# Tuning a minibinder for a pentatricopeptide repeat protein

The target is a pentatricopeptide repeat-containing protein from rosids.

Target sequence: MKESGSKPSTSTLNILINEYAKVDGAIESTKLLELMSQEENIQPNDRTYNHLVKAWCNRKNIKEARNVVYKMLASSGIYPNVVMYNTIARAYAEVAKTYKAEQMIFEMQTNKVAPNECACGIIVSGYSKEGNTTDALRFVYRMKELGL

Starting binder: SEESEEDLIDDLIDRIVVKMQIPIAKFVKSEKKKGDTLDFSSEESAKKVLKKFLEKNKDFLKKHNFDYDFIYNNEEARKKLLIIIKFELRLLN

Modelled complex:
């Protein structure tokens, strides 16, 4: 029978990470995750990674939020879902870098996660707010061609 | 708050890459229609595929003020564009 080692359960870990995110503790959350990943009895799940991604996005450090996704794909065996990609895409659109948000949507597709209508709305709205109707139309054309 | 040169280059690469998606889709469809096989088995063959794409799209590059030599010689730009080419090829199969 496996028990949480010297650390709280995955559910408790998610709560702690979320509480750190609320108080601008993305760095502490990342360190906690790294410590707990060294314990065979405590395995992060997609919810853990979603909270960490959100914490970094709340700090406006989207580059670090993307590093979390890279770590998931490279080593965790847990694959990002639509919610995680949309969280990062929305963060990019909010800082007027919708082209990077679009790159996240493309990464979603190459990792075999289908974008939903929310993902497409993030990109169209982001380009529109930036006054970039050319890129908004290009994206819509591409999504229509893909049946999305 | 202060953007590094690396961050500015990453931003440029991503702007180039997203604009190339439609030209890449057209390129891949044209190559498949001609019966040509795109070879990605080595780094050298993959670079030839990218070169073929860029040569066929010189007017597009010029229109958008995208630097051919920068795109071809930047490892990150090359990697991202080749991922898109491979993705578009999978869609046709």
């Amino acid at each position: 029978m496996k028990e949480s080692g010297s650390k709280p359960s995955t559910s408790t870990l998610n709560i702690l990470i979320n509480e750190y995110a609320k108080v601008d503790g993305a760095i502490e959350s990342t360190k906690l995750l790294e410590l707990m990943s060294q314990e065979e009895n405590i395995q992060p799940n997609d919810r853990t990674y979603n909270h960490l991604v959100k914490a970094w996005c709340n700090r406006k450090n989207i580059k670090e939020a993307r590093n979390v996704v890279y770590k998931m794909l490279a080593s965790s065996g847990i694959y990002p879902n639509v919610v995680m990609y949309n969280t990062i895409a929305r963060a990019y659109a909010e800082v007027a870098k919708t082209y990077k948000a679009e790159q996240m949507i493309f990464e979603m597709q190459t990792n075999k996660v289908a974008p939903n209508e929310c993902a497409c709305g993030i990109i169209v709205s982001g380009y529109s707010k930036e006054g970039n109707t050319t890129d908004a139309l290009r994206f819509v054309y591409r999504m229509k061609e893909l049946g999305l | 708050s202060e953007e590094s040169e690396e961050d500015l280059i990453d931003d440029l690469i991503d702007r180039i890459v997203v604009k190339m998606q439609i030209p890449i889709a057209k390129f891949v469809k044209s190559e498949k229609k001609k019966g040509d096989t795109l070879d990605f088995s080595s780094e050298e063959s993959a670079k030839k595929v990218l070169k073929k794409f860029l040569e066929k799209n010189k007017d597009f590059l010029k229109k958008h003020n995208f630097d051919y030599d920068f795109i071809y010689n930047n490892e990150e730009a090359r990697k991202k564009l080749l991922i898109i080419i491979k993705f578009e090829l999978r869609l046709l199969n």

All structures and binding effects here are computed predictions, not measurements.

## 1. R15K and I84M

The binder's Arg15, in helix 1, rests against target Tyr99, and its Ile84, in helix 4, against target Phe106. Will the target be held less tightly after R15K and I84M?

No, more tightly, the prediction says, and this mutant becomes the current lead. Both new residues keep the same partners, and binder Gln21 now meets target Arg142. Flexible methionine may fit the aromatic ring better, but either change could be responsible.

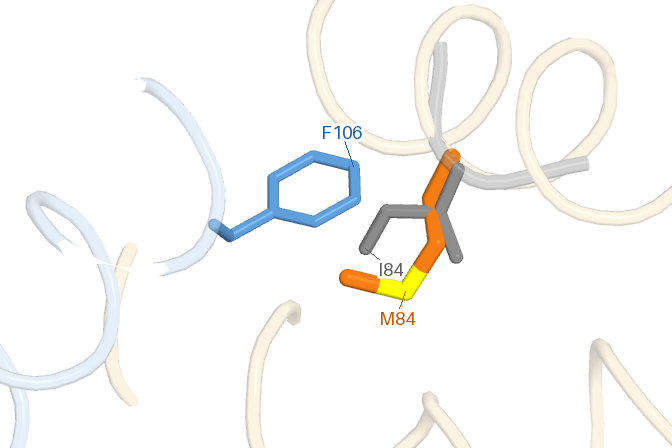
I84M beside target Phe106, with the old side chain gray, the new one orange and target residues blue. In every panel, a dashed line is a polar contact in that particular model; a bond that most other predictions lack is treated as absent in the text.

## 2. E3Q and D7L

Binder Glu3, in a loop, forms a salt bridge with target Lys97, as does helix 1's Asp7 with target Lys63. Are E3Q and D7L a help, a hindrance or neither?

A predicted hindrance. Neither replacement keeps a steady contact, probably because neutral side chains offer the lysines no opposite charge.

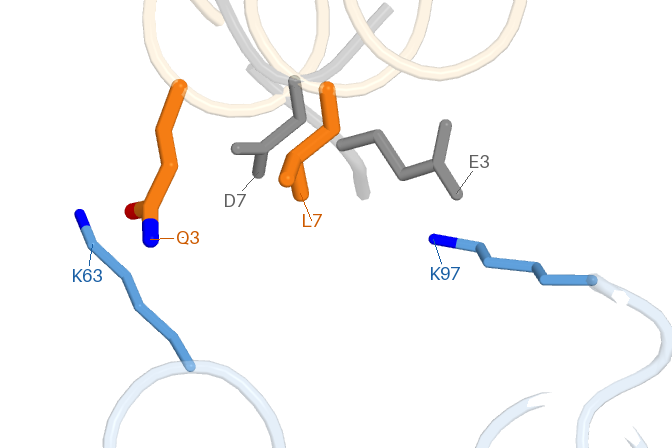
D7L and E3Q with target Lys63 and Lys97.

## 3. Q21S

Binder Gln21, in helix 1, lies against target Arg142. Is binding up, down or flat after Q21S?

Up, as computed, making this the current lead. Serine only grazes target Arg138 and Arg142, while binder Ile22 settles against Arg142 and binder Lys80 no longer sits near the like-charged target Arg66. A smaller residue may let the helix seat better.

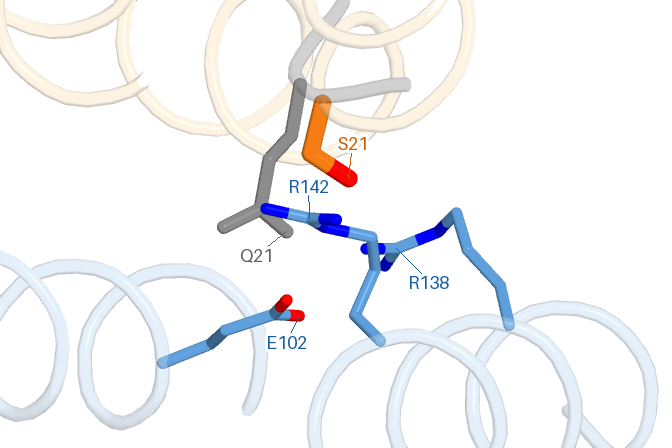
Q21S with target Glu102, Arg138 and Arg142.

## 4. E3Y and S21E

Binder Glu3 pairs with target Lys97, and binder Ser21 brushes target Arg138 and Arg142. Will E3Y and S21E loosen the grip?

Yes, the modelled grip is looser. Tyrosine hardly reaches the lysine. The new glutamate bridges to both arginines but sits near the target's negative Glu102. Binder Val18 also loses its backbone hydrogen bond to target Arg138, and binder Ile22 leaves target Tyr141. The new salt bridges apparently cannot repay these costs.

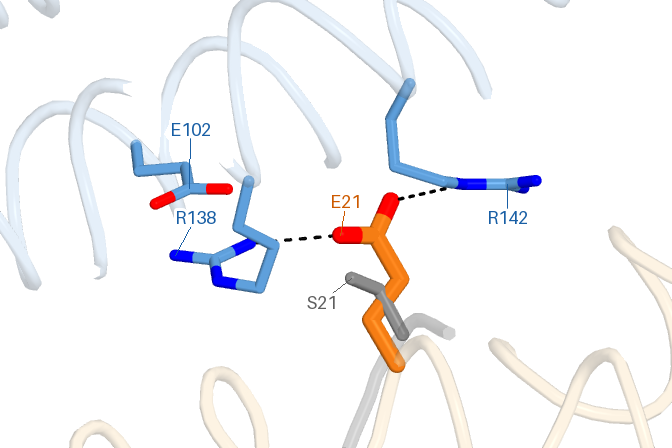
S21E with target Glu102, Arg138 and Arg142.

## 5. M84L and E88K

On the binder's helix 4, Met84 touches target Phe106 and Glu88 forms a salt bridge with target Arg142. What is the verdict on M84L with E88K?

A large hindrance to predicted binding. The binder adopts a different pose, its Leu84 skimming target Leu73 and Asn111, and its Lys88 hydrogen bonding to target Asn111 and the Thr110 backbone. Placing a positive charge opposite an arginine is the likelier culprit, though it is not tested alone.

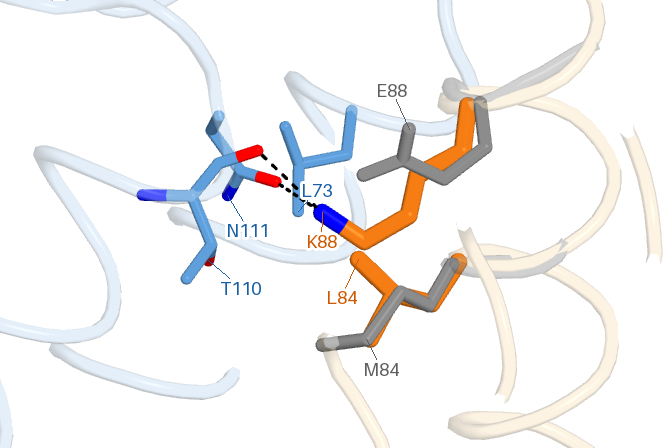
E88K and M84L with target Leu73, Thr110 and Asn111, the old binder laid onto the new pose.

## 6. E3Y, I22V, K80E and F87S

Binder Glu3 pairs with target Lys97, and helix 1's Ile22 nestles against target Arg138, Tyr141 and Arg142. On helix 4, Lys80 grazes target Gln103 and Phe87 covers target Phe106 and Gln109. Where does binding go with E3Y, I22V, K80E and F87S?

Far down in the prediction, which cannot place the binder reliably. Shrinking its Ile22 and Phe87 plausibly removes important nonpolar surface, but the blame cannot be divided.

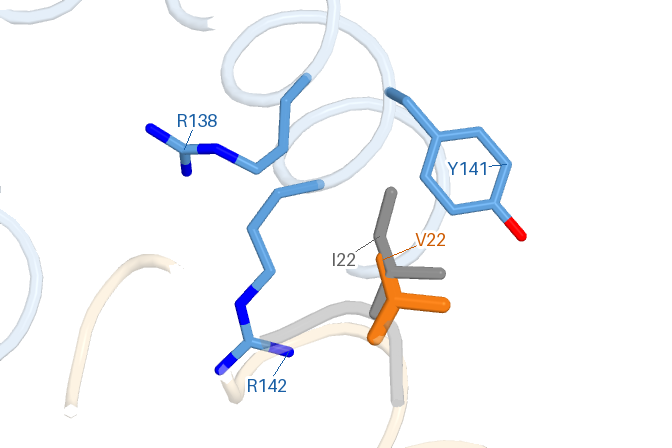
I22V with target Arg138, Tyr141 and Arg142.

## 7. V18M and E88D

Binder Val18, in helix 1, touches target Tyr99, Glu102 and Gln103 and makes a backbone hydrogen bond to target Arg138. Binder Glu88 pairs with target Arg142. Will V18M and E88D weaken binding?

No, it is predicted to strengthen, and this becomes the current lead. Those contacts survive, and Asp88 also meets target Leu146. Elsewhere, binder Asp14 and Lys19 gain packing against target Lys100 and Tyr99 respectively, and binder Ser21 hydrogen bonds to target Arg138, although binder Asp11 stops leaning on Tyr99. Together, a longer residue at 18 and a shorter acid at 88 may seat the helices more snugly.

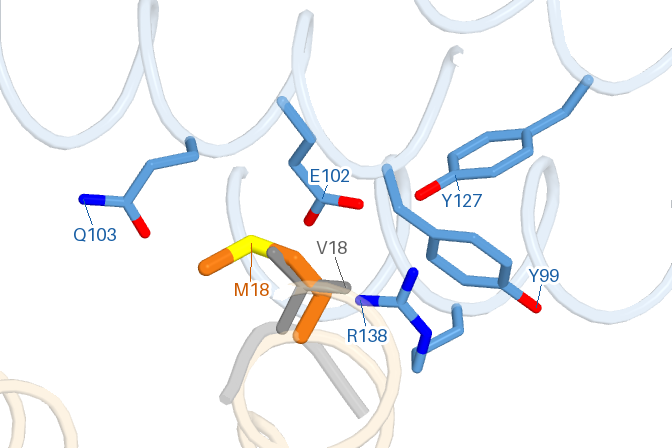
V18M with target Tyr99, Glu102, Gln103, Tyr127 and Arg138.

## 8. D14V and K19L

On the binder's helix 1, Asp14 bridges to target Lys100 and touches target Tyr99 and Gln103. Binder Lys19 bridges to target Asp135 and shares that tyrosine. Do D14V and K19L help or hinder?

They hinder greatly in the prediction, leaving no trustworthy pose. This stretch seems to need complementary charges, which nonpolar residues cannot supply.

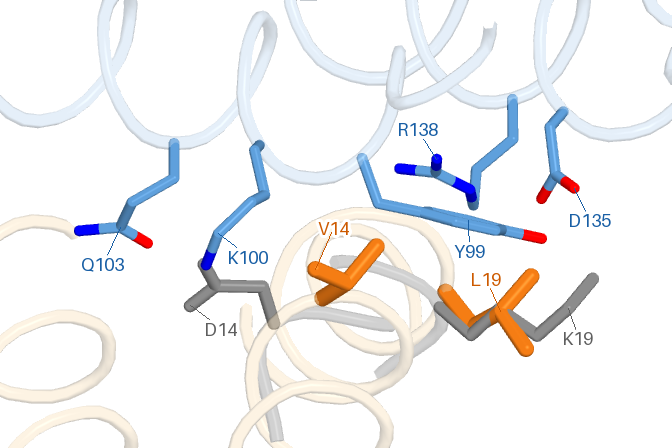
D14V and K19L laid onto the earlier pose, with target Tyr99, Lys100, Gln103, Asp135 and Arg138.

## 9. K15R, M18V, K29R and D88E

Binder Lys15 and Met18 both touch target Tyr99, helix 1's Lys29 pairs with target Glu145, and binder Asp88 contacts target Arg142 and Leu146. Up, down or flat after K15R, M18V, K29R and D88E?

Computed binding is sharply down. Val18 loses the tyrosine, Glu88 loses the leucine, and the recent gains at binder positions 14, 19 and 21 vanish. Arg29 keeps its bridge but nears target Arg142, while binder Arg90 nears target Lys112. Undoing earlier changes probably hurts, perhaps compounded by these like charges.

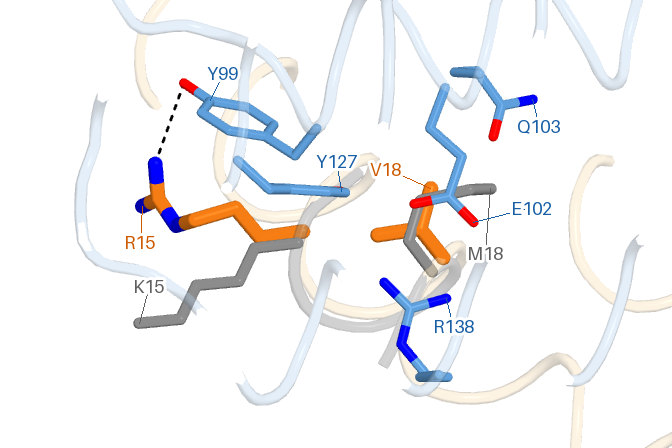
M18V and K15R with target Tyr99, Glu102, Gln103, Tyr127 and Arg138.

## 10. D11E, K15R, F87V and L92I

On the binder's helix 1, Asp11 bridges to target Lys97 and Lys100, and Lys15 touches target Tyr99. Binder Phe87 lies across target Phe106, Gln109 and Thr110, while the binder's loop residue Leu92 has no steady partner. Will D11E, K15R, F87V and L92I leave the target less tightly bound?

Yes, far less tightly by prediction, with no dependable pose. Losing the broad Phe87 ring is a reasonable suspect, as in mutant 6, but other changes accompany it both times.

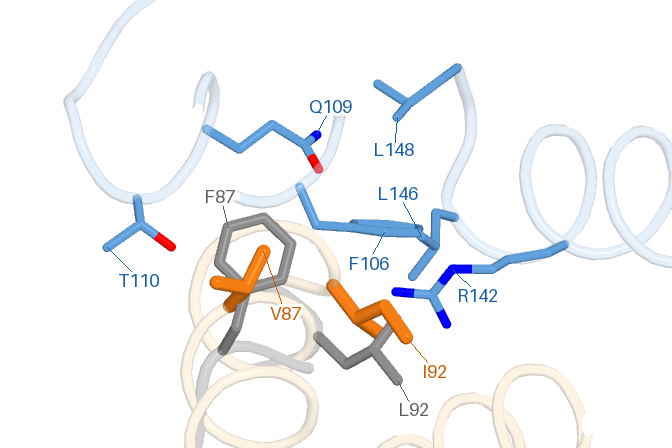
F87V and L92I with target Phe106, Gln109, Thr110, Arg142, Leu146 and Leu148.

## 11. D10L and S21V

Binder Asp10, in helix 1, just reaches target Lys100, and binder Ser21 hydrogen bonds with target Arg138 and Arg142. Are D10L and S21V a help, a hindrance or neither?

A major predicted hindrance, and the binder's placement becomes uncertain. Branched valine lacks serine's hydroxyl and may crowd the site, though removing an acid near the target's lysine could also matter.

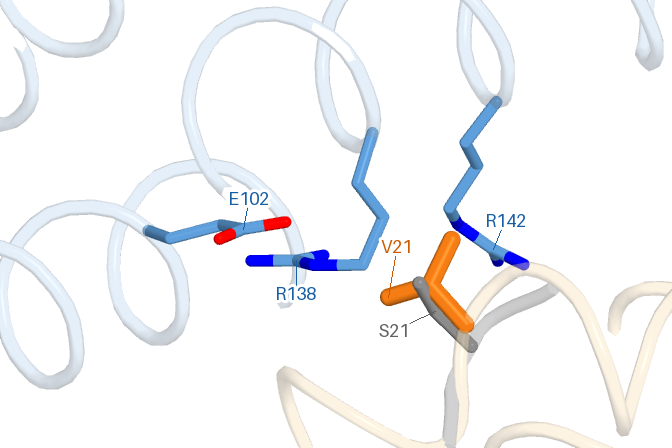
S21V laid onto the earlier pose, with target Glu102, Arg138 and Arg142.

## 12. D14N, K19E, I22L and L91A

Binder Asp14 and Lys19 pair with target Lys100 and Asp135. Binder Ile22 touches target Arg138, Tyr141 and Arg142, and helix 4's Leu91 meets target Leu146 and Leu148. Does binding rise, fall or hold after D14N, K19E, I22L and L91A?

It is expected to fall steeply, and no reliable pose emerges. Neutralizing position 14 and reversing the charge at 19 probably break their salt bridges, echoing mutant 8.

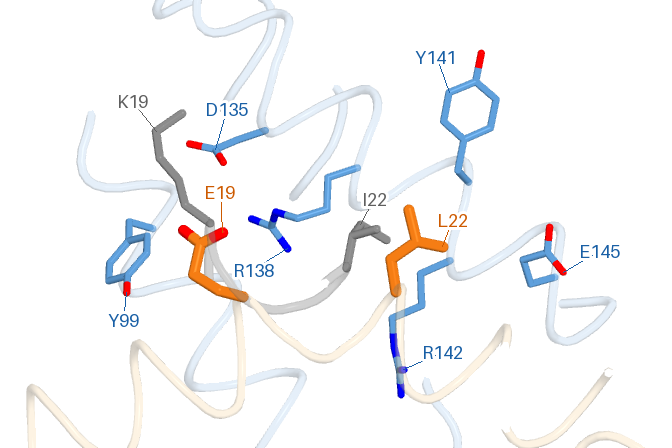
I22L and K19E with target Tyr99, Asp135, Arg138, Tyr141, Arg142 and Glu145.

## 13. E3R and L91I

Binder Glu3 pairs with target Lys97, and binder Leu91 sits against target Leu146 and Leu148. Will E3R and L91I slacken the hold?

Yes, the computed hold is much weaker. Isoleucine keeps the leucine contacts, but arginine finds no steady partner. Binder Asp11 loses its bridge to target Lys97, and binder Asp14 its packing against target Lys100 and Gln103. New contacts with target Tyr99, Phe106 and Glu145 do not compensate. A positive residue near Lys97 may unsettle this end of helix 1.

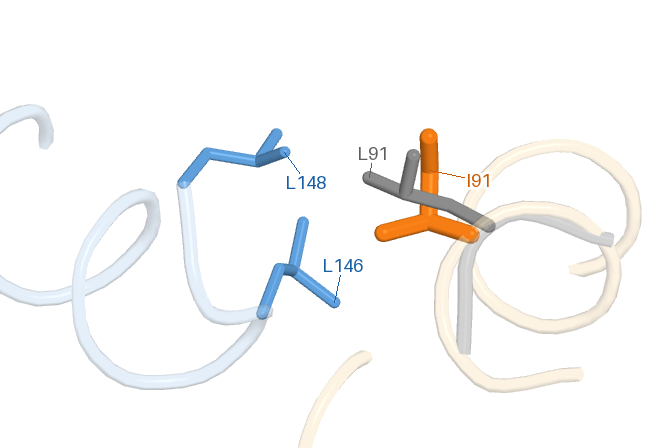
L91I with target Leu146 and Leu148, the old binder laid onto the new pose.

## 14. S4T, K29R, T37K and L91K

The binder's loop residues Ser4 and Thr37 make no lasting target contact. Its Lys29 pairs with target Glu145, and its Leu91 touches target Leu146 and Leu148. What is the verdict on S4T, K29R, T37K and L91K?

A predicted help, making this the current lead. Arg29 keeps the salt bridge, the loop residues stay unengaged, and Lys91 only skims target Leu146. Binder Ser21 loses its backbone hydrogen bond with target Arg142. These contacts do not explain the gain.

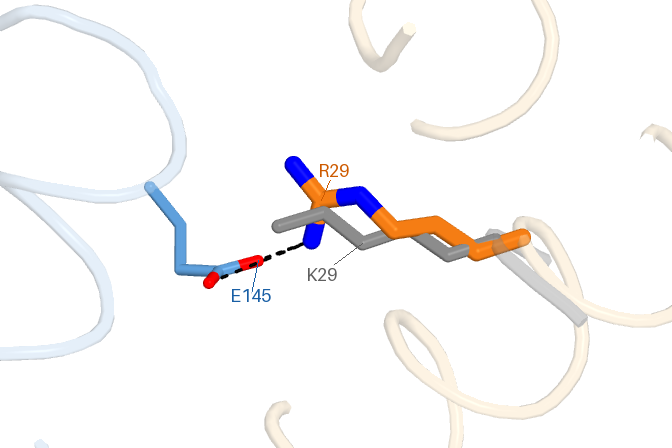
K29R with target Glu145.

## 15. D14W and K19R

Binder Asp14 and Lys19 both touch target Tyr99 while bridging to target Lys100 and Asp135 respectively. Is binding up, down or flat after D14W and K19R?

Down, in the prediction, and the pose changes. Tryptophan lies against target Arg66, Val69 and Met104, while arginine bridges to target Glu107 and touches target Thr110. A bulky, neutral ring probably cannot stand in for the small acid at the original site.

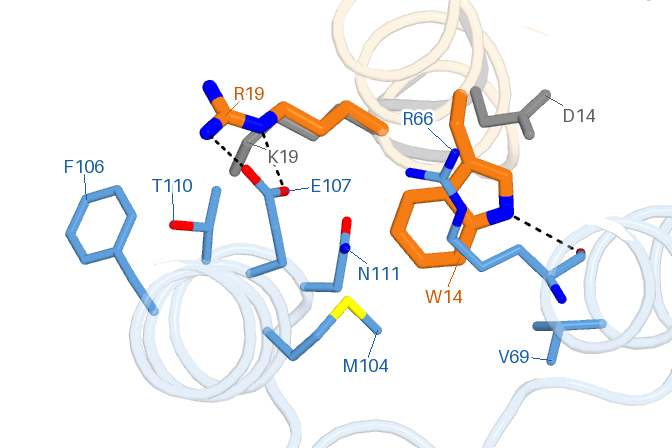
D14W and K19R with target Arg66, Val69, Met104, Glu107 and Thr110, the old binder laid onto the new pose.

## What this target wants

The best design is mutant 14, predicted to bind far better than the start, with a confidently modelled interface. It carries S4T, R15K, V18M, Q21S, K29R, T37K, I84M, E88D and L91K.

Final binder: SEETEEDLIDDLIDKIVMKMSIPIAKFVRSEKKKGDKLDFSSEESAKKVLKKFLEKNKDFLKKHNFDYDFIYNNEEARKKLLIMIKFDLRKLN

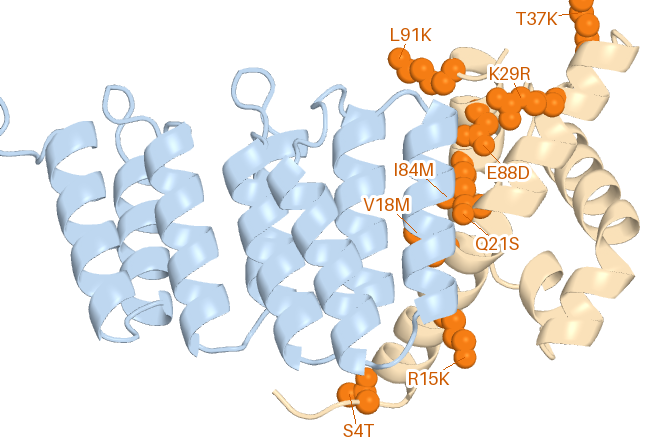
The final complex, with the target pale blue, the binder pale orange and side chains that differ from the start as orange spheres.

The predictions favor matched charges. Binder acids at 3, 7, 11 and 14 face the target's Lys63, Lys97 and Lys100. Positive binder residues at 19 and 29 meet target Asp135 and Glu145, and an acid at 88 meets target Arg142.

They also favor a small, polar serine at binder position 21, the only change tested alone, flanked by nonpolar Met18 and Ile22. Binder Lys15 rests on target Tyr99, while binder Ile83, Met84 and Phe87 gather around target Phe106. Position 91 need not stay hydrophobic.

Although the evidence comes from combined changes, the predictions argue against removing or reversing the paired charges, enlarging Ser21, or trading the Phe87 ring for a small side chain.